# Designing an Antibody Fv Against an SCP2 Domain-Containing Protein

## The starting design and how it sits

Our target was an SCP2 domain-containing protein from an Actinomycetes bacterium. Everything in this account, the structures as well as the outcomes, was computed; nothing was measured at the bench, and whether any of these designs really binds is unknown.

Target sequence: MKLLSDEWLAFVSEQAAALPRSEGASLVMQHVVSGSPSGKVQCWVELRDGELVDLAVGKRADATCTITWTYEDALAALRGADLDVAFMRGRLKLDGDYRSFMYDLRPVFASPEGQALLAAVRSVTED

The binder was an antibody Fv, one heavy and one light variable domain. Residues are numbered sequentially along each chain.

Starting design: VH: EVQLVESGGVLVKPGGSLKLSCAASGFVFKFYALSWVRQTPEKRLEWVATINSQQKKPYYTDDVKGRFTVSRDNARNNLFLQMSHLRSEDTGIYYCSRSEGTDSLKFWGRGTTLTVSS VL: DIQMTQSPTSLSVSVGETVTITCRISENADDDLAWYQQKEGKSPQLLVYAADNLEDGVPSRFSGSGSGTQYSLKINSLQSEDFGNYYCQHDDSGLVTFGGGTKVEIK

In the starting model, the heavy chain did most of the work. In CDR-H1, heavy Phe31 packed on the target's Leu9, Ala10 and Leu55 and paired backbone to backbone with the target's Val57. Its neighbor, heavy Tyr32, hydrogen-bonded to the target's Asp6 and packed on Asp6 and Val57. In CDR-H2, heavy Ser53 and Gln54 both hydrogen-bonded to the target's Asp54. In CDR-H3, heavy Gly101 made a backbone pairing with the target's Gln42, while heavy Asp103 bonded to Gln42 and formed a salt bridge with the target's Lys59.

The light chain added a second salt bridge to Lys59 from Asp32, and a hydrogen bond from framework Tyr49 to the backbone of the target's Ser38. So the site offered a greasy patch, an acidic spot at Asp6 and basic side chains at Lys40, Lys59 and Arg60. Each trial below was compared with the working design, meaning the best so far.

## Trial 1: heavy F31Y + light D32W + light Y49Q

This trial changed one residue in CDR-H1, one in CDR-L1 and one in the light framework. The calculation saw no real difference, and the working design stayed as it was. Heavy Tyr31 kept every listed contact of Phe31. Light Trp32 gave up the salt bridge with the target's Lys59 but packed on Val32, Lys40, Val41 and Gln42, and light Gln49 hardly reached Ser38. Perhaps the new packing made up for the lost polar contacts; with three edits together, that is only an inference.

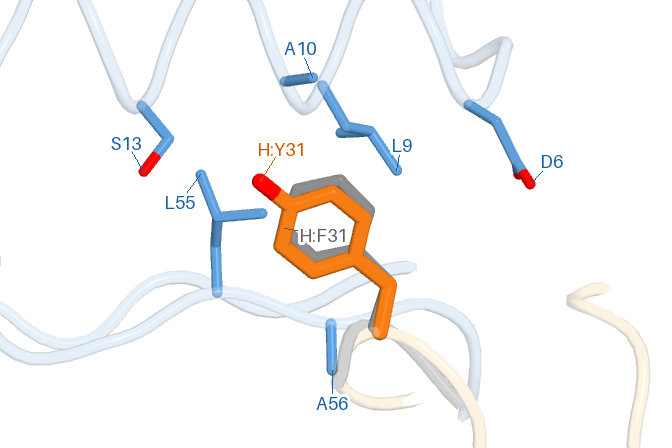
Heavy F31Y, with the old side chain in gray, the new one in orange and target residues including Leu9, Ala10 and Leu55 in blue. Throughout, dashed lines are the polar contacts of just the one model drawn; only those that persist from model to model count as bonds in the text.

## Trial 2: heavy V28I + heavy D103K

Here one replacement sat in CDR-H1 and the other in CDR-H3. The pair fell far behind in the prediction and was dropped. Heavy Val28 had only grazed the target's Asp6, whereas heavy Asp103 had held Gln42 and Lys59. The model gave no trustworthy placement for the variant, so its contacts can't be read. A likely problem is charge: Lys103 would put a positive group where a negative one had faced the target's Lys59.

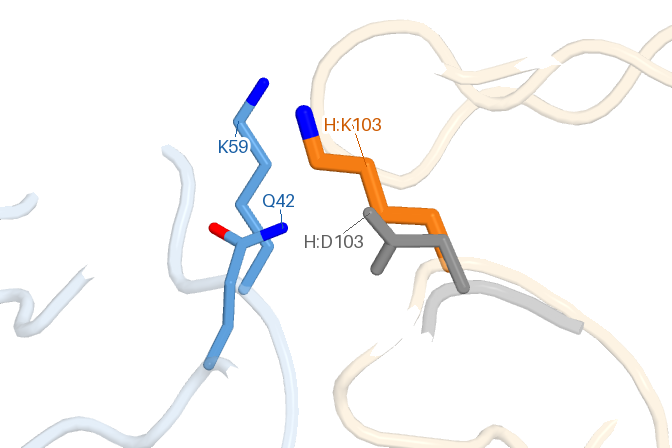
Heavy D103K, shown with the target's Gln42 and Lys59.

## Trial 3: heavy V28N + heavy R98K

Both positions, one in CDR-H1 and one in CDR-H3, lay at the edge of the target's Asp6. Computed binding went down by a large margin, and the working design stood. Neither old side chain had made more than marginal contact, and the variant had no reliable pose. The contacts therefore don't explain the size of the drop, nor which replacement caused it.

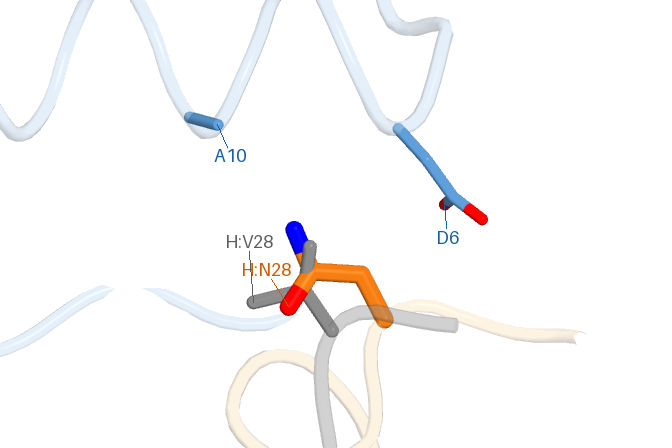
Heavy V28N, shown with the target's Asp6 and Ala10.

## Trial 4: heavy T102L + light Y49I

A CDR-H3 threonine and the framework tyrosine both became aliphatic. The pair was disfavored by the calculation, plainly though not drastically, and was not carried forward. Heavy Leu102 packed on the target's Gln42, but light Ile49 lost its hold on Ser38. The whole pose shifted too: heavy Gly101 and Asp103 both let go of Gln42, while heavy Val28 gained a backbone hydrogen bond to Asp6. The loss of polar contacts at Gln42 may account for the result, but the shift hides each edit's share.

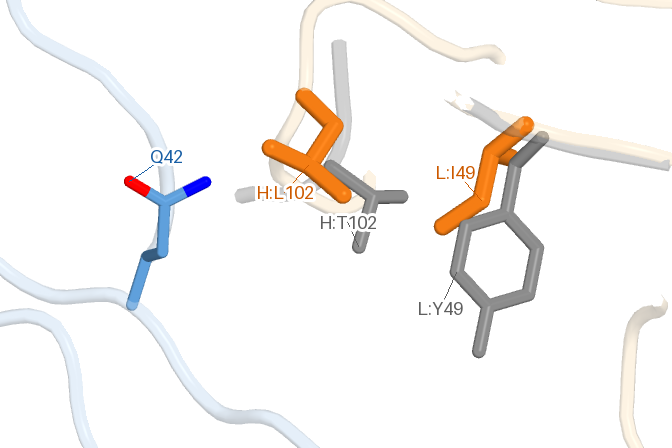
Heavy T102L and light Y49I, with the old binder laid onto the new pose beside the target's Gln42.

## Trial 5: heavy Y32D + light D32S

Two residues numbered 32 changed at once, one in CDR-H1 and one in CDR-L1. This was predicted to be very harmful, and the working design remained. Heavy Tyr32 had bonded to and packed on the target's Asp6, and light Asp32 had been paired with Lys59. No dependable pose came back. Heavy Asp32 would set one negative charge near another, a plausible reason for trouble, though losing the light-chain charge may also have counted.

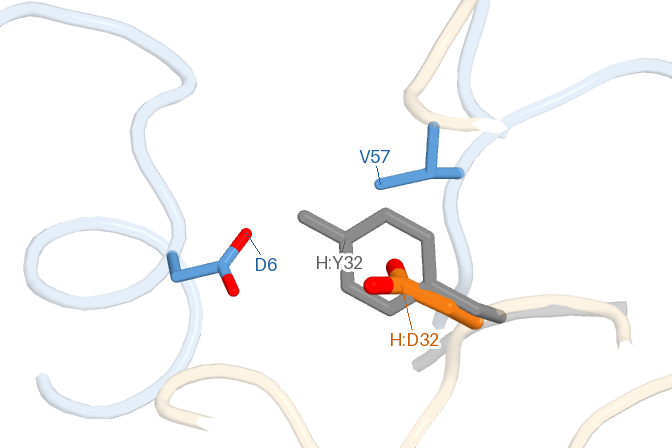
Heavy Y32D, with the variant laid onto the earlier design's pose near the target's Asp6 and Val57.

## Trial 6: heavy Y32S + heavy D103F

This time heavy Tyr32 became small and polar, while heavy Asp103 in CDR-H3 became large and aromatic. The combination came out far behind in the prediction, so nothing was kept. Once more the model could not place the variant with confidence. Serine lacks the ring that had covered the target's Asp6 and Val57, and phenylalanine can't form a salt bridge with Lys59. Either loss could have hurt; the trial doesn't separate them.

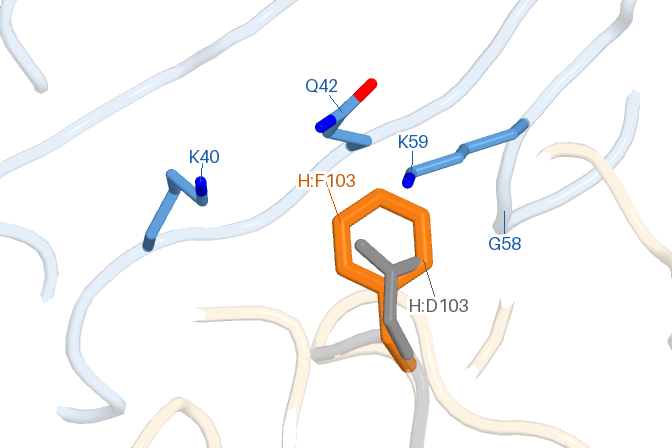
Heavy D103F, shown with the target's Lys40, Gln42, Gly58 and Lys59.

## Trial 7: heavy V28Y + heavy G101H + light Y49S

The three replacements fell in CDR-H1, CDR-H3 and the light framework. Together they came out ahead in the prediction and became the working design. Heavy Tyr28 now packed on the target's Asp6, Glu7 and Ala10. Heavy His101 kept a backbone hydrogen bond to Gln42, added one from its side chain to Gln42's backbone, and packed on Val41 and Val57. Light Ser49 had no steady contact, and heavy Asp103 lost its salt bridge with Lys59. The larger side chains at 28 and 101 probably helped by covering more of the target, but credit can't be divided among the three.

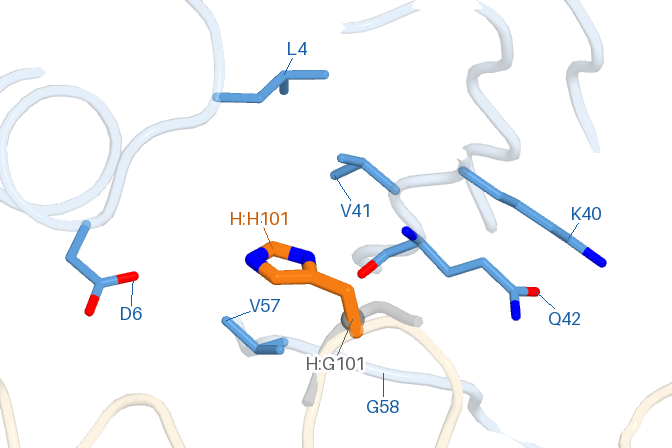
Heavy G101H, shown with the target's Val41, Gln42, Val57 and nearby residues.

## Trial 8: heavy Y28I + heavy Q54Y

The new Tyr28 was replaced in turn, alongside a change in CDR-H2. The pair was favored by the calculation, and both edits were carried forward. Heavy Ile28 packed on the target's Asp6 alone, a smaller footprint than tyrosine's. Heavy Tyr54 left Asp54 and packed on Trp44 and Arg60. Elsewhere, heavy Lys56 formed a salt bridge with Asp62, and light Asp30 formed one with Lys59. An aromatic ring suits a neighbor like Trp44, which may be part of the gain.

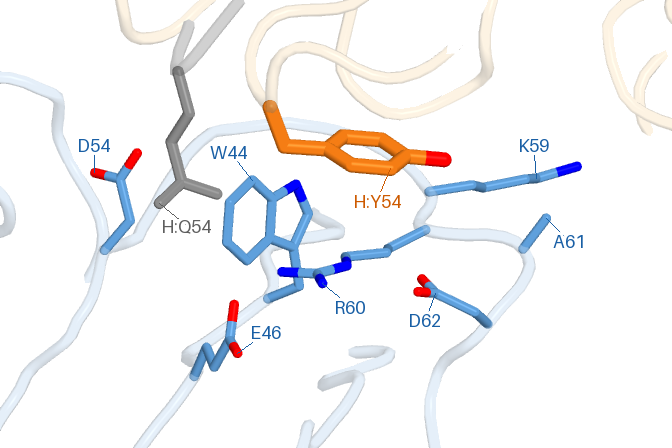
Heavy Q54Y, shown with the target's Trp44, Arg60 and surrounding residues.

## Trial 9: heavy Y32R + heavy Y54G + heavy D103E

One replacement fell in each heavy-chain CDR. The prediction dropped sharply, and the working design was unchanged. Heavy Arg32 did form a salt bridge with the target's Asp6 and still packed on Val57. Heavy Gly54, however, gave up the packing on Trp44 and Arg60, and heavy Glu103 exchanged a salt bridge with Lys59 for a hydrogen bond to its backbone. The salt bridges from heavy Lys56 and light Asp30 vanished as well. Evidently the new charge pair at Asp6 did not offset the rest, though no single edit can be blamed.

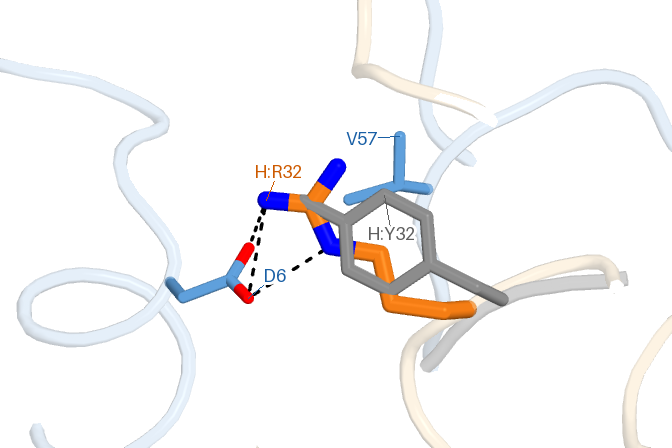
Heavy Y32R, shown with the target's Asp6 and Val57.

## Trial 10: heavy Y54N

This was a single replacement in CDR-H2, so its effect could be read directly. It was predicted to be neutral, and the working design kept its tyrosine. Heavy Asn54 only brushed the target's Trp44 and Arg60, and the salt bridges from heavy Lys56 and light Asp30 disappeared. Heavy Ser53 regained a hydrogen bond to Asp54, which may have compensated in part. Visible packing, it seems, need not mean a large predicted effect.

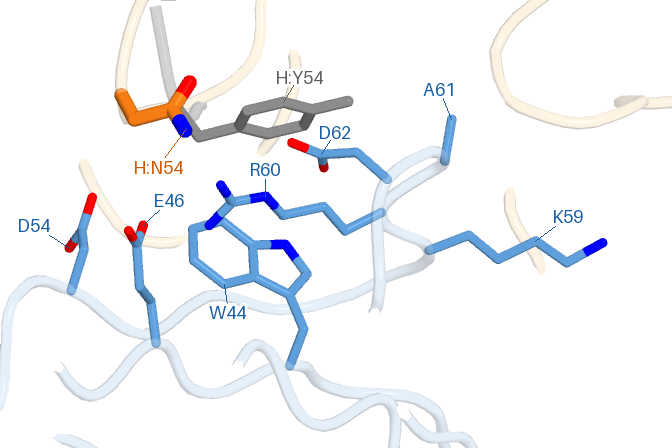
Heavy Y54N, shown with the target's Trp44, Asp54, Arg60 and surrounding residues.

## Trial 11: light N53Y

Another single replacement, this one in CDR-L2. It came out ahead in the prediction and entered the working design. Light Asn53 had scarcely met the target's Ser38 and Gly39; light Tyr53 packed on both. The salt bridge between light Asp30 and Lys59 was lost along the way. Since nothing else was changed, the predicted gain belongs to this edit, most likely through the larger aromatic surface it laid on the loop.

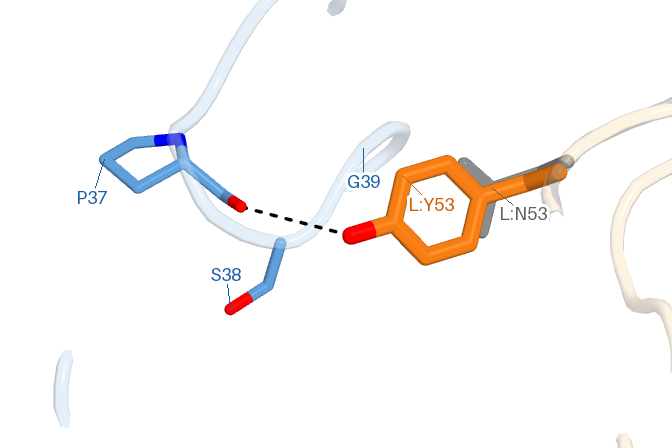
Light N53Y, shown with the target's Pro37, Ser38 and Gly39.

## Trial 12: heavy I28V + heavy S53G + light D32S

These three edits trimmed side chains in CDR-H1, CDR-H2 and CDR-L1. They were predicted to be strongly harmful, and none was kept. Before the change, heavy Ile28 packed on the target's Asp6, heavy Ser53 sat lightly against Trp44, Ala56 and Val57, and light Asp32 was paired with Lys59. The variant had no reliable pose. Removing the charge opposite Lys59 is one reasonable suspect among three.

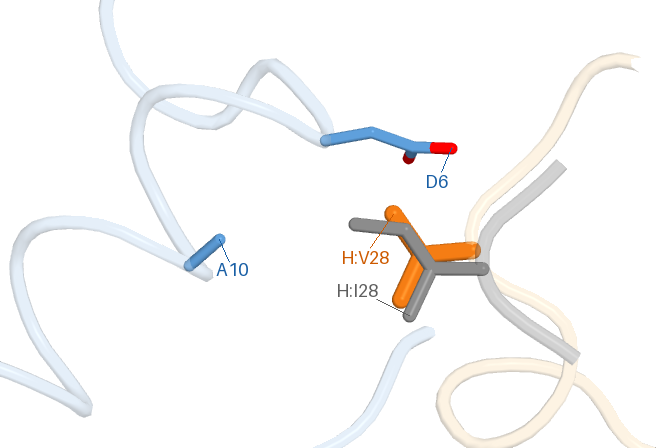
Heavy I28V, shown with the target's Asp6 and Ala10.

## Trial 13: heavy S53Y + light Y53T

Each chain changed at its own position 53, in CDR-H2 and CDR-L2. Computed binding fell heavily, leaving the working design in place. Heavy Tyr53, for all its size, made only slight contact with the target's Asp54, and light Thr53 lost Ser38 and Gly39 altogether. Light Asp30 regained its salt bridge with Lys59, and light Asp32 bonded to Gln42. Losing the light-chain ring fits the drop, but the bulk added at heavy 53 may have mattered just as much.

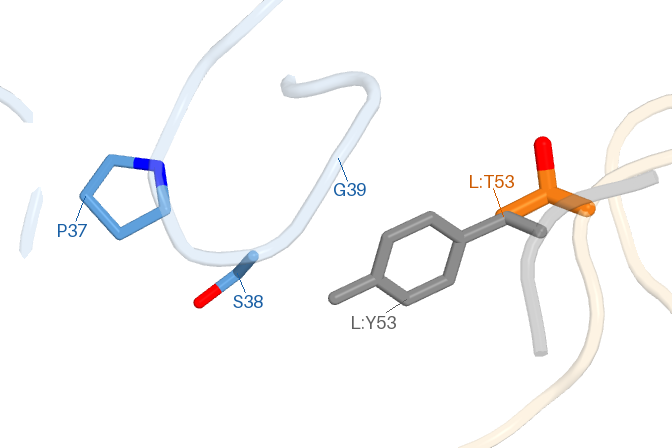
Light Y53T, shown with the target's Pro37, Ser38 and Gly39.

## Trial 14: heavy Y54N + heavy H101G + light D32E

This set touched CDR-H2, CDR-H3 and CDR-L1. It was strongly disfavored by the calculation, and the working design held. Light Glu32 kept the salt bridge with the target's Lys59, and heavy Y54N had been neutral on its own in an earlier background. Suspicion therefore leans toward heavy H101G, which kept a backbone pairing with Gln42 but lost the side chain's packing on Val41 and Val57. That remains an inference from a triple change.

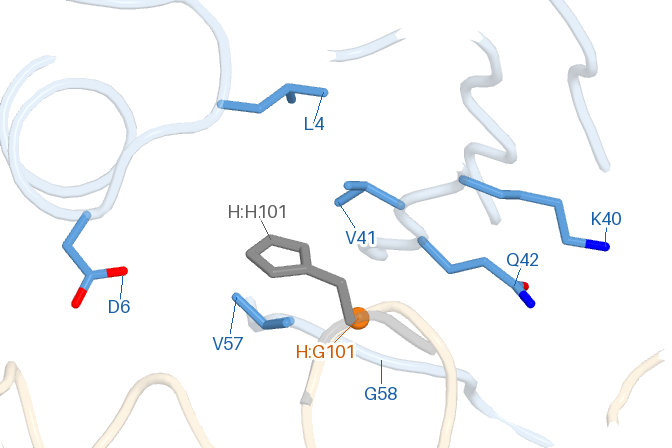
Heavy H101G, shown with the target's Val41, Gln42, Val57 and nearby residues.

## Trial 15: heavy F31Y + heavy Y54R

F31Y returned, now beside an arginine in CDR-H2. The pair landed far behind in the prediction and was set aside. Heavy Phe31 had been packing on the target's Asp6, Leu9, Ala10, Leu55 and Ala56, and heavy Tyr54 on Trp44 and Arg60. No confident placement emerged for the variant. F31Y had been part of a neutral trio earlier, so heavy Arg54, a positive charge brought near the target's Arg60, is the likelier culprit, but not a proven one.

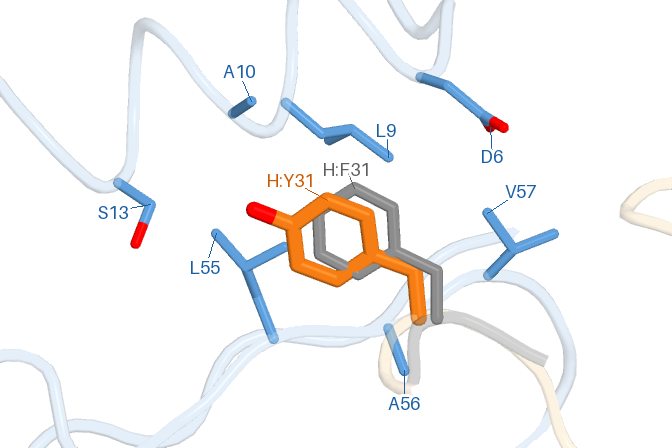
Heavy F31Y, shown with the target's Leu9, Ala10, Leu55, Val57 and nearby residues.

## Trial 16: heavy T102M + heavy D103G

Two adjacent CDR-H3 residues changed together. The pair was predicted to be helpful and became the working design. Heavy Thr102 had lightly touched the target's Lys40 and Gln42; heavy Met102 packed on Lys40, Val41 and Gln42. Heavy Gly103 made no steady contact, so the salt bridge from Asp103 to Lys59 was gone. The long, hydrophobic methionine may have more than repaid that loss, although the two effects were never separated.

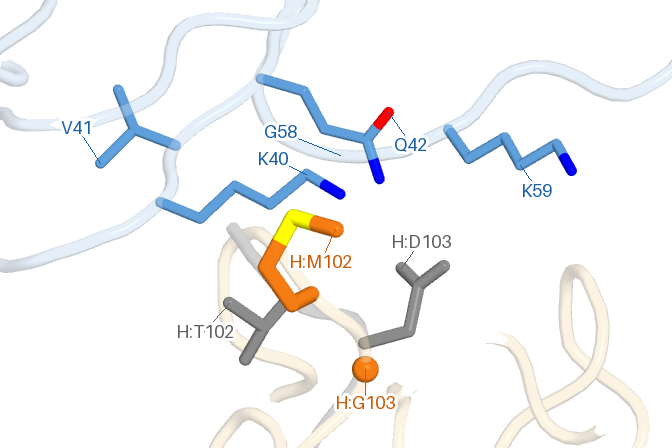
Heavy T102M and D103G, shown with the target's Lys40, Val41, Gln42, Gly58 and Lys59.

## Trial 17: heavy F31H + heavy Y54F

Two aromatic residues were exchanged for other ring-bearing ones, in CDR-H1 and CDR-H2. The result was far behind in the prediction, and the working design stayed. Heavy Phe54 kept the packing on the target's Trp44 and Arg60. Heavy His31 gained a hydrogen bond to Asp6 but no longer packed on Leu55 or Ala56. Histidine is more polar than phenylalanine and suits a greasy patch less well, so F31H looks the more probable cause.

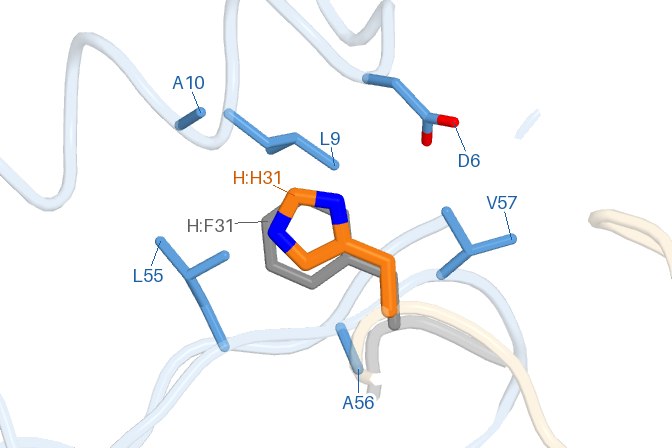
Heavy F31H, shown with the target's Asp6, Leu9, Ala10, Leu55, Ala56 and Val57.

## The design that came out best

The best design overall was the one reached in Trial 16, predicted to be far ahead of the starting point. It carried heavy V28I + Q54Y + G101H + T102M + D103G and light Y49S + N53Y, and its modelled interface was confident.

Final design: VH: EVQLVESGGVLVKPGGSLKLSCAASGFIFKFYALSWVRQTPEKRLEWVATINSYQKKPYYTDDVKGRFTVSRDNARNNLFLQMSHLRSEDTGIYYCSRSEHMGSLKFWGRGTTLTVSS VL: DIQMTQSPTSLSVSVGETVTITCRISENADDDLAWYQQKEGKSPQLLVSAADYLEDGVPSRFSGSGSGTQYSLKINSLQSEDFGNYYCQHDDSGLVTFGGGTKVEIK

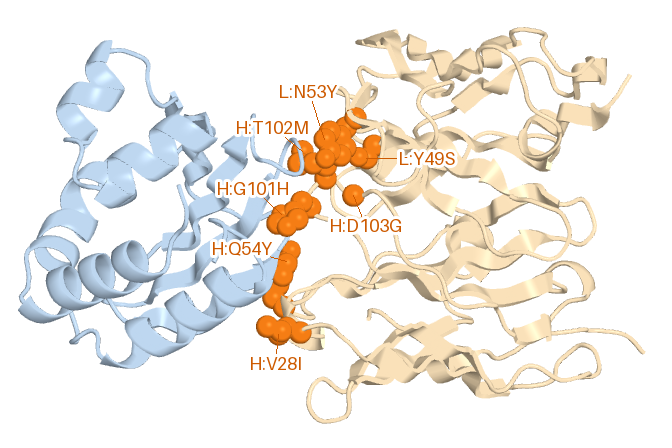
The whole final complex, with the target in pale blue, the binder in pale orange and the side chains that differ from the start as orange spheres.

## What this target wants from a binder

The predictions favor a heavy chain that fills the greasy patch around the target's Leu9, Ala10 and Leu55. Phenylalanine at heavy 31 does this; tyrosine was tolerated in one combination, while histidine came with a large predicted loss. Next door, heavy Tyr32 both bonds to and packs on Asp6. Aspartate, serine and arginine there all appeared in combinations that fell far behind, so keeping the tyrosine is the safer choice. At heavy 28, isoleucine sits well in the final design, though its own share is unsettled.

Along the strand at Val41 and Gln42, the predictions favor side chains with reach: histidine at heavy 101 and methionine at heavy 102. Leucine at 102 did not do the same job in its one trial, where the pose moved. On the light chain, tyrosine at 53 has the clearest support, since it was tested alone and covers Ser38 and Gly39. Tyrosine at heavy 54 packs on Trp44 and Arg60, yet asparagine was predicted to do about as well, so that position seems more forgiving.

As for what to avoid, positive charge facing Lys59 or Arg60 and negative charge beside Asp6 turned up only in combinations with large predicted losses. Salt bridges deserve less faith than they usually get: the final design gave up the one from heavy Asp103, and a new one to Asp6 did not rescue heavy Arg32. Light Asp32 is best left alone, because serine there twice accompanied a steep predicted drop, while light Tyr49 could be replaced by serine within a favored set. For this target, the predictions reward well-placed hydrophobic and aromatic surface more reliably than added charge.